Student: A phenylalanine stands out at this site on a bacterial luciferase-like monooxygenase, sitting in a loop with the minibinder's aliphatic side chains gathered around it.

The target is: MDYGLSFLPDIAEESYTAAEYFQSALMLSKMADEAGFKTIKMTEHYLHSYGGYCPSPLMFLASVAAITNNIRLMSGCILPVFNHPLQIAANAAMLDAISSGRLDVGFARAYLPYEFSAFEVDMDSSREKYQETISAVKQLWIEKNVNINSNFFNFNQANSLPRPTQNPYPPLWGAAVNS

The starting binder is: MIDTLELYVYADGTIELEVNGRLMRKEVRRDGDDVYERFVDDDDDDDEDDAIAVIRYRNGEVVSLEIR

The two are predicted to dock like this:
Amino acid sequence: MDYGLSFLPDIAEESYTAAEYFQSALMLSKMADEAGFKTIKMTEHYLHSYGGYCPSPLMFLASVAAITNNIRLMSGCILPVFNHPLQIAANAAMLDAISSGRLDVGFARAYLPYEFSAFEVDMDSSREKYQETISAVKQLWIEKNVNINSNFFNFNQANSLPRPTQNPYPPLWGAAVNS
Amino acid sequence: MIDTLELYVYADGTIELEVNGRLMRKEVRRDGDDVYERFVDDDDDDDEDDAIAVIRYRNGEVVSLEIR
């Protein structure tokens, strides 16, 4: 039996302020944890009323982690095409540690043209970037002295810290996440 | 039987309940300073004691969440 709590932070004229929304979201998260909910999910979006209050699911979920004990924390979803693999790997592993192993990492391809334009990411190569970013994140969690040289990012001798708390790393969700 | 239960929380403060992929009906009751949102299955003819979930608000803020 799976109880879930999903936040859809789309802004409308009659929406709460961002401060009111996040205070309510944190209270509900704590109550859901106490009620035996399995998962809390938060989205990643930018620049528009669609998803508009939450650009960083990991930042929100870290706040939830601090006030909950059992509920799982899910990025639903991180957008790898807008985030450097070094940042994803490090920040997700940090949250995995803060939560004592309650993180699930959801990845999705972005699809909103205005986000691609603003981040200067080519939509035509976005599938390749999505796959390569996820592959790099998995390497950074497992291996030492990682060398990645691709069309999208280049780094050498990277030792991502912290290491994930979960073995081999947090459960991954989304297209093309399996090995 | 309930296999999945999902609460969706929107920026306008609206909360919806989905059970096994189906949206539950919401009944609103007021008692003094409290507002109760009761989520019930449309296929269930019993009303008060058959709510799947109840959310209580006081002065526009969520103060409790109960799953039954």

How do they meet?

Tutor: The binder's first strand pairs with the target backbone from Asp2 to Leu8, while binder Leu5, Leu7, Leu65 and Ile67 surround that phenylalanine, Phe37. None of these binders has been made or assayed; all structures and outcomes are predictions.

Student: What does A11W/D12H/V62M do? Ala11, on the first strand, touches target Pro9, Asp10, Tyr21 and Tyr53 and bonds to Tyr16's backbone. Loop residue Asp12 grazes the target, and Val62, on the sixth strand, meets its helical Leu28 and Met31.

Tutor: This mutant ranks worse than the start. His12 hydrogen-bonds to target Asp10 and Met62 keeps the helix contacts, but Trp11 loses the backbone bond, perhaps through its bulk.

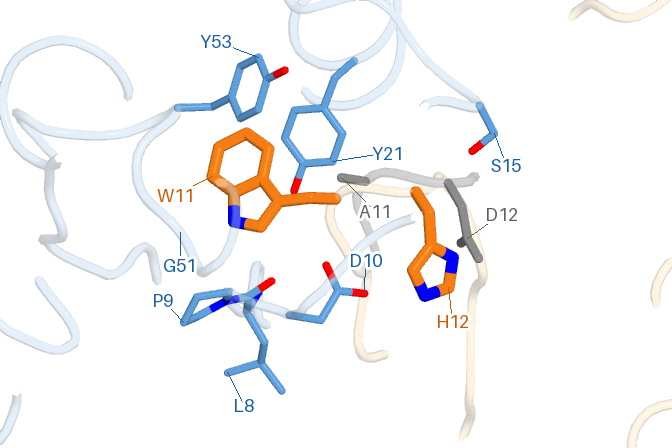
A11W and D12H near target Pro9, Asp10 and Tyr21, with old side chains gray, new ones orange and target residues blue. In every panel, a dashed line is a polar contact in that particular model; a bond that most other predictions lack is treated as absent in the text.

Student: And E6A/V9E/A11D? Besides Ala11, it replaces Glu6, which hydrogen-bonds to target Ser6, and Val9, which lies against target Phe7 and Leu28.

Tutor: Predicted affinity falls sharply, and no reliable pose emerges. Burying a charge at position 9 is a plausible cause, though nothing isolates it.

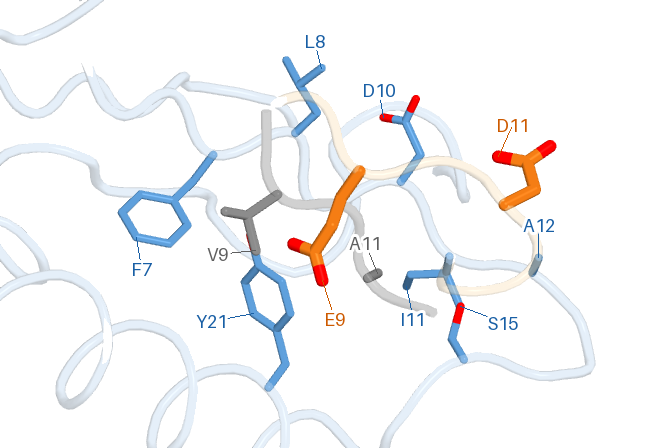
A11D and V9E laid onto the earlier pose, near target Phe7, Asp10 and Tyr21.

Student: Y8T/V62Q changes Val62 at the helix and Tyr8, which rests on target Ser6 and Leu8. How does it fare?

Tutor: It scores far below the start and cannot be placed with confidence. Both substitutions reduce nonpolar surface, which may weaken packing.

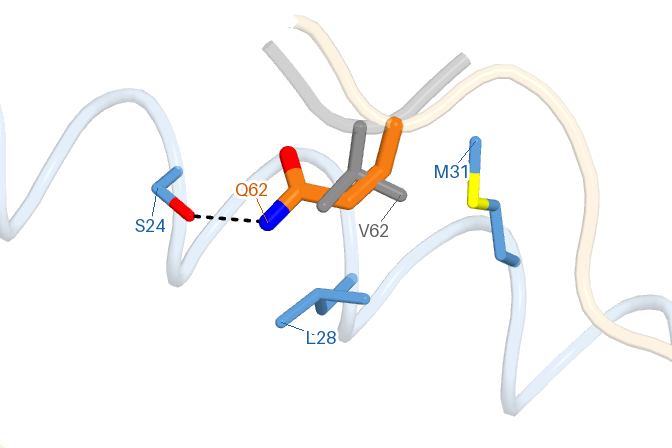
V62Q beside target Ser24, Leu28 and Met31.

Student: What about D3F/L5Y/A11W? Asp3 pairs with the backbone of target Asp2, Leu5 touches target Tyr3 and Phe37, and Ala11 sits by target Tyr21.

Tutor: It is a poorer predicted binder, with an uncertain pose. Three larger aromatic side chains may crowd the paired strands.

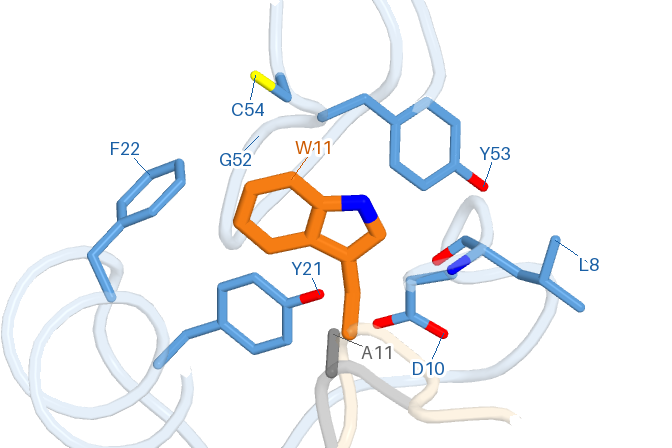
A11W near target Asp10, Tyr21 and Tyr53.

Student: And A11G/V62P, at the alanine by target Tyr21 and the valine on the helix?

Tutor: It ranks better and becomes the running best. Gly11 forms backbone hydrogen bonds with target Leu8 and Asp10, while Pro62 retains the contacts with target Leu28 and Met31. Glycine's flexibility may extend the pairing, though proline's rigidity could also contribute.

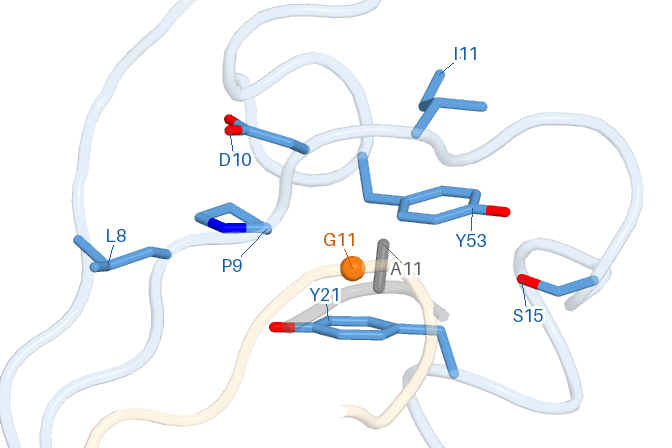
A11G beside target Leu8, Asp10 and Tyr21.

Student: From there, what does Y8V/V63L do? Tyr8 covers target Ser6 and Leu8, and Val63 only brushes target Met31.

Tutor: Predicted affinity falls. Val8 reaches Leu8 but not Ser6, and Leu63 stays peripheral, so coverage seems to be lost with little in return.

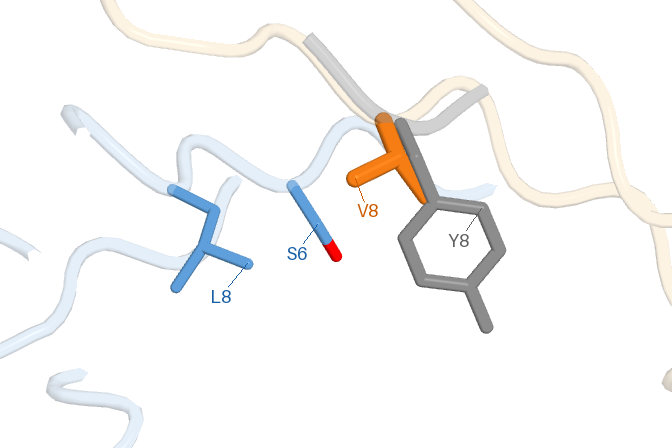
Y8V beside target Ser6 and Leu8.

Student: How about D3Y/V9F? Asp3 bonds to target Asp2, and Val9 sits against target Phe7 and Leu28.

Tutor: That scores below the running best. Phe9 reaches additional target residues, including Tyr16, Tyr21 and Ser24, and binder Tyr3 hydrogen-bonds to target Thr39 but loses the backbone pairing with Asp2. The extra contacts may not repay lost pairing or crowding.

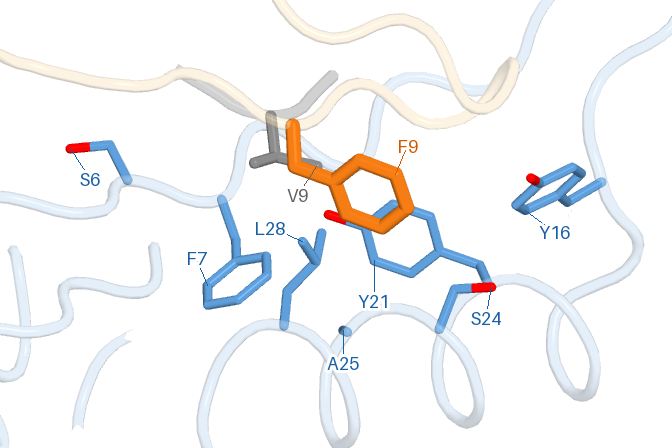
V9F among target Phe7, Tyr21, Ser24 and Leu28.

Student: L5Q/Y8N replaces the leucine on target Phe37 and the tyrosine on target Leu8. What happens?

Tutor: It ranks about level and is not carried forward. The binder adopts a different pose, where neither new residue makes a lasting contact. The contacts don't explain the tie, and it says little about tolerance in the original pose.

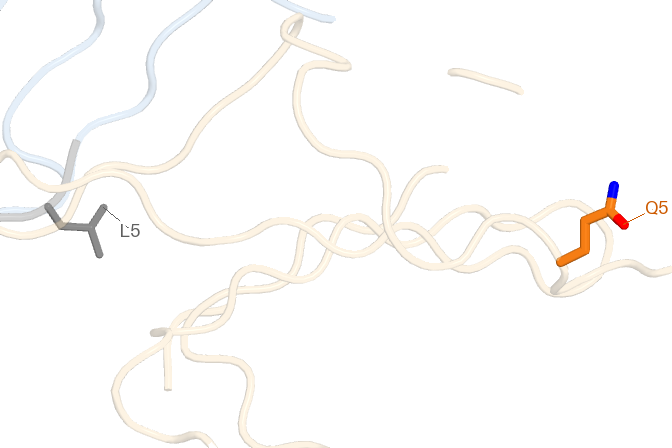
L5Q with the old binder laid onto the new pose, and no target residue near enough to draw.

Student: And Y10R/P62E? Tyr10 leans on target Leu8, and Pro62 on target Leu28 and Met31.

Tutor: This is a far poorer predicted binder, lacking a dependable pose. Both substitutions put charges where the partners are hydrophobic, a likely mismatch.

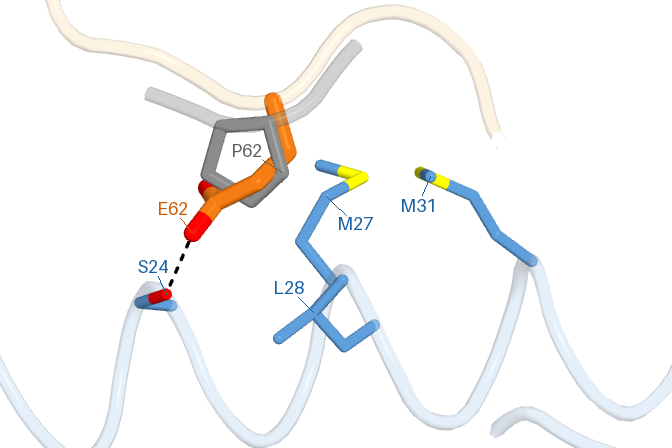
P62E near target Met27, Leu28 and Met31.

Student: What of L5I/Y10R/G11A? Leu5 meets target Phe37, Tyr10 meets target Leu8, and Gly11 bonds to target Leu8 and Asp10.

Tutor: It ranks far worse, and its placement is unresolved. Arg10 recurs from the previous mutant, making it a suspect, but neither case separates it from its companions.

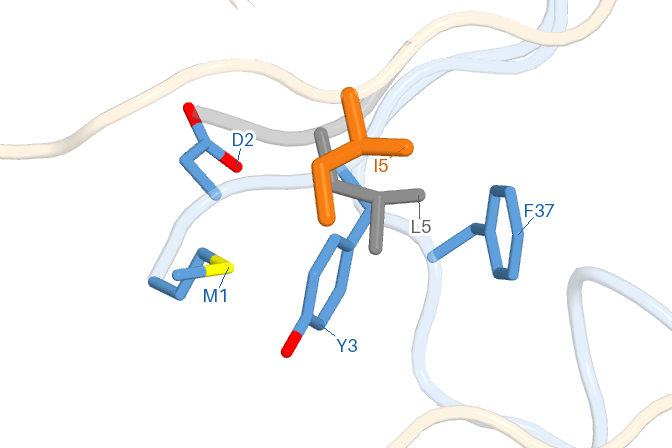
L5I beside target Tyr3 and Phe37.

Student: E6P/I15Q alters Glu6, which contacts target Gly4 and Ser6, and second-strand Ile15, which touches target Leu28. What is predicted?

Tutor: The pair is predicted to be very harmful. In a changed pose, Gln15 meets target Leu5, Phe7 and Leu28, while Pro6 holds no stable contact. Proline lacks an amide hydrogen and probably distorts the pairing strand.

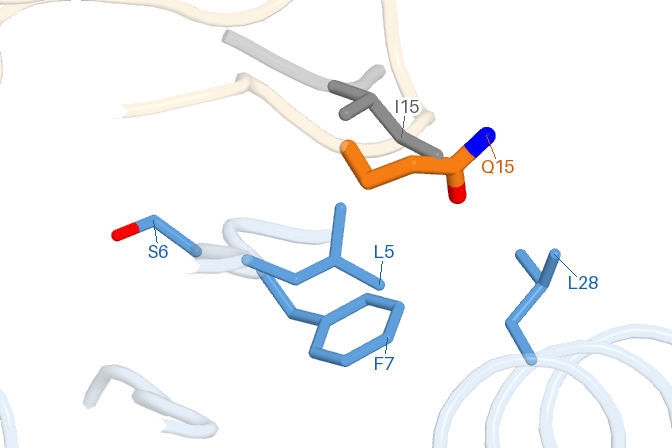
I15Q near target Leu5, Phe7 and Leu28, with the old binder laid onto the new pose.

Student: And D3N/D12E? Asp3 pairs with target Asp2, while Asp12 skims target Asp10, Ala12 and Tyr16.

Tutor: It ranks worse. The pose shifts, Asn3 disengages, and Glu12 only grazes target Ile11 and Ser15. Binder Leu5 and Glu6 also lose hydrogen bonds, suggesting that even conservative changes can loosen the strand.

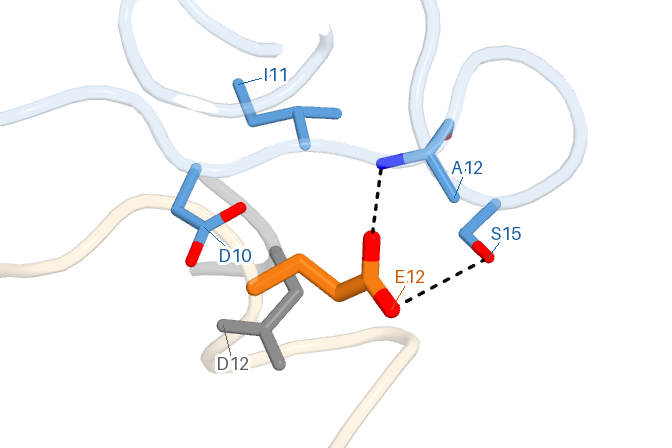
D12E near target Asp10, Ile11 and Ser15.

Student: M1S/D12P/D44A changes that lightly engaged Asp12 and two loop residues with no persistent target contact. How does it compare?

Tutor: Predicted affinity rises, making this the running best. Pro12 nestles against target Tyr16, Tyr21 and Ser24, and Tyr10 gains a backbone bond to target Asp10, although Gly11 loses its bond to target Leu8 and Ile15 leaves target Leu28. Ser1 and Ala44 stay unengaged, so proline against aromatic rings is the likeliest explanation, though it is not isolated.

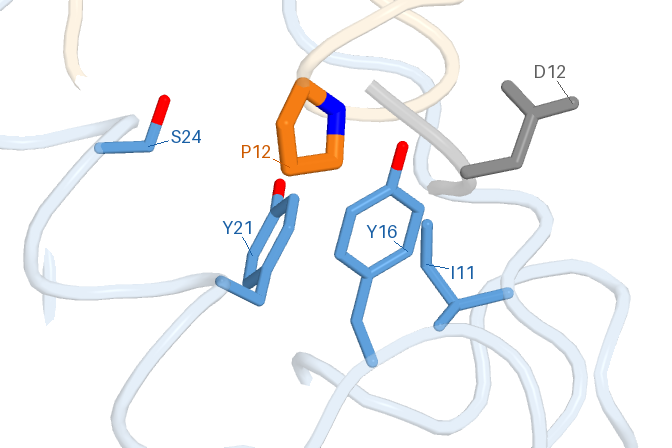
D12P near target Tyr16, Tyr21 and Ser24, with the old binder laid onto the new pose.

Student: What about G11A/Y57F? Gly11 now just brushes target Ile11 and Tyr21, and fifth-strand Tyr57 has no regular target partner.

Tutor: It scores above the running best and replaces it. Ala11 touches target Tyr16, and the backbone of binder Gly13 hydrogen-bonds to the same residue. With Pro12 present, a methyl group may fit usefully here. Phe57 remains off the interface, though it could affect the fold.

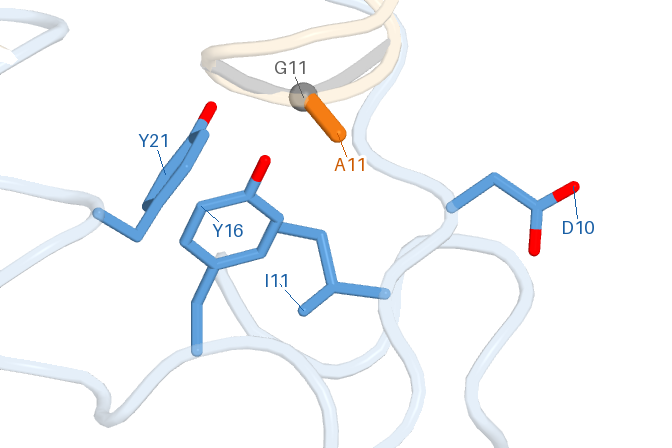
G11A beside target Ile11, Tyr16 and Tyr21.

Student: And T4D/P12D? Thr4 lightly touches target Asp2, and Pro12 sits against the two target tyrosines.

Tutor: Predicted affinity drops steeply. Asp4 lies near the like charge of target Asp2, Asp12 makes only glancing contacts, and the bonds from binder Tyr10 and Gly13 disappear. Repulsion and lost packing probably both contribute.

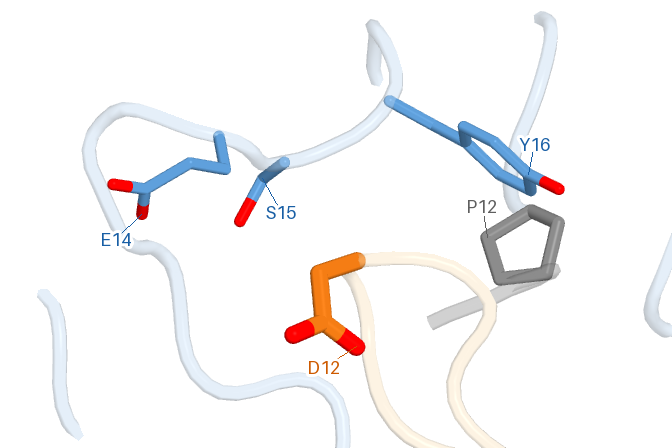
P12D near target Glu14, Ser15 and Tyr16, with the old binder laid onto the new pose.

Student: Which design is best overall?

Tutor: The one carrying M1S/D12P/D44A/Y57F/V62P, with position 11 back at alanine. It ranks far better than the start, and its interface is confidently predicted.

Its sequence is: SIDTLELYVYAPGTIELEVNGRLMRKEVRRDGDDVYERFVDDDADDDEDDAIAVIRFRNGEPVSLEIR

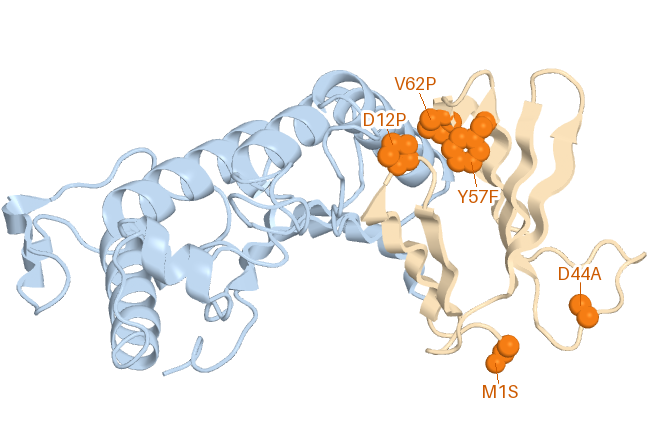
The final complex, with the target pale blue, the binder pale orange and side chains that differ from the start as orange spheres.

Student: So what does this target want from a binder?

Tutor: The predictions favor a strand paired along target Asp2 to Asp10, with moderately sized hydrophobic side chains: binder Leu5 and Leu7 against target Phe37, and Val9 against target Phe7. Binder Glu6 bonds to target Ser6, while Tyr8 and Tyr10 cover target Leu8. Where the strand ends, they favor a small residue at 11 and proline at 12, by target Tyr16 and Tyr21. On the sixth strand, nonpolar Pro62, Leu65 and Ile67 cover the surface from target Met31 to Phe37.

Because the substitutions come in groups, the cautions are inferences. The predictions disfavor charges at binder positions 9, 10 and 62, large aromatics at 3, 9 and 11, proline within the pairing strand, and an acid at 4 beside target Asp2.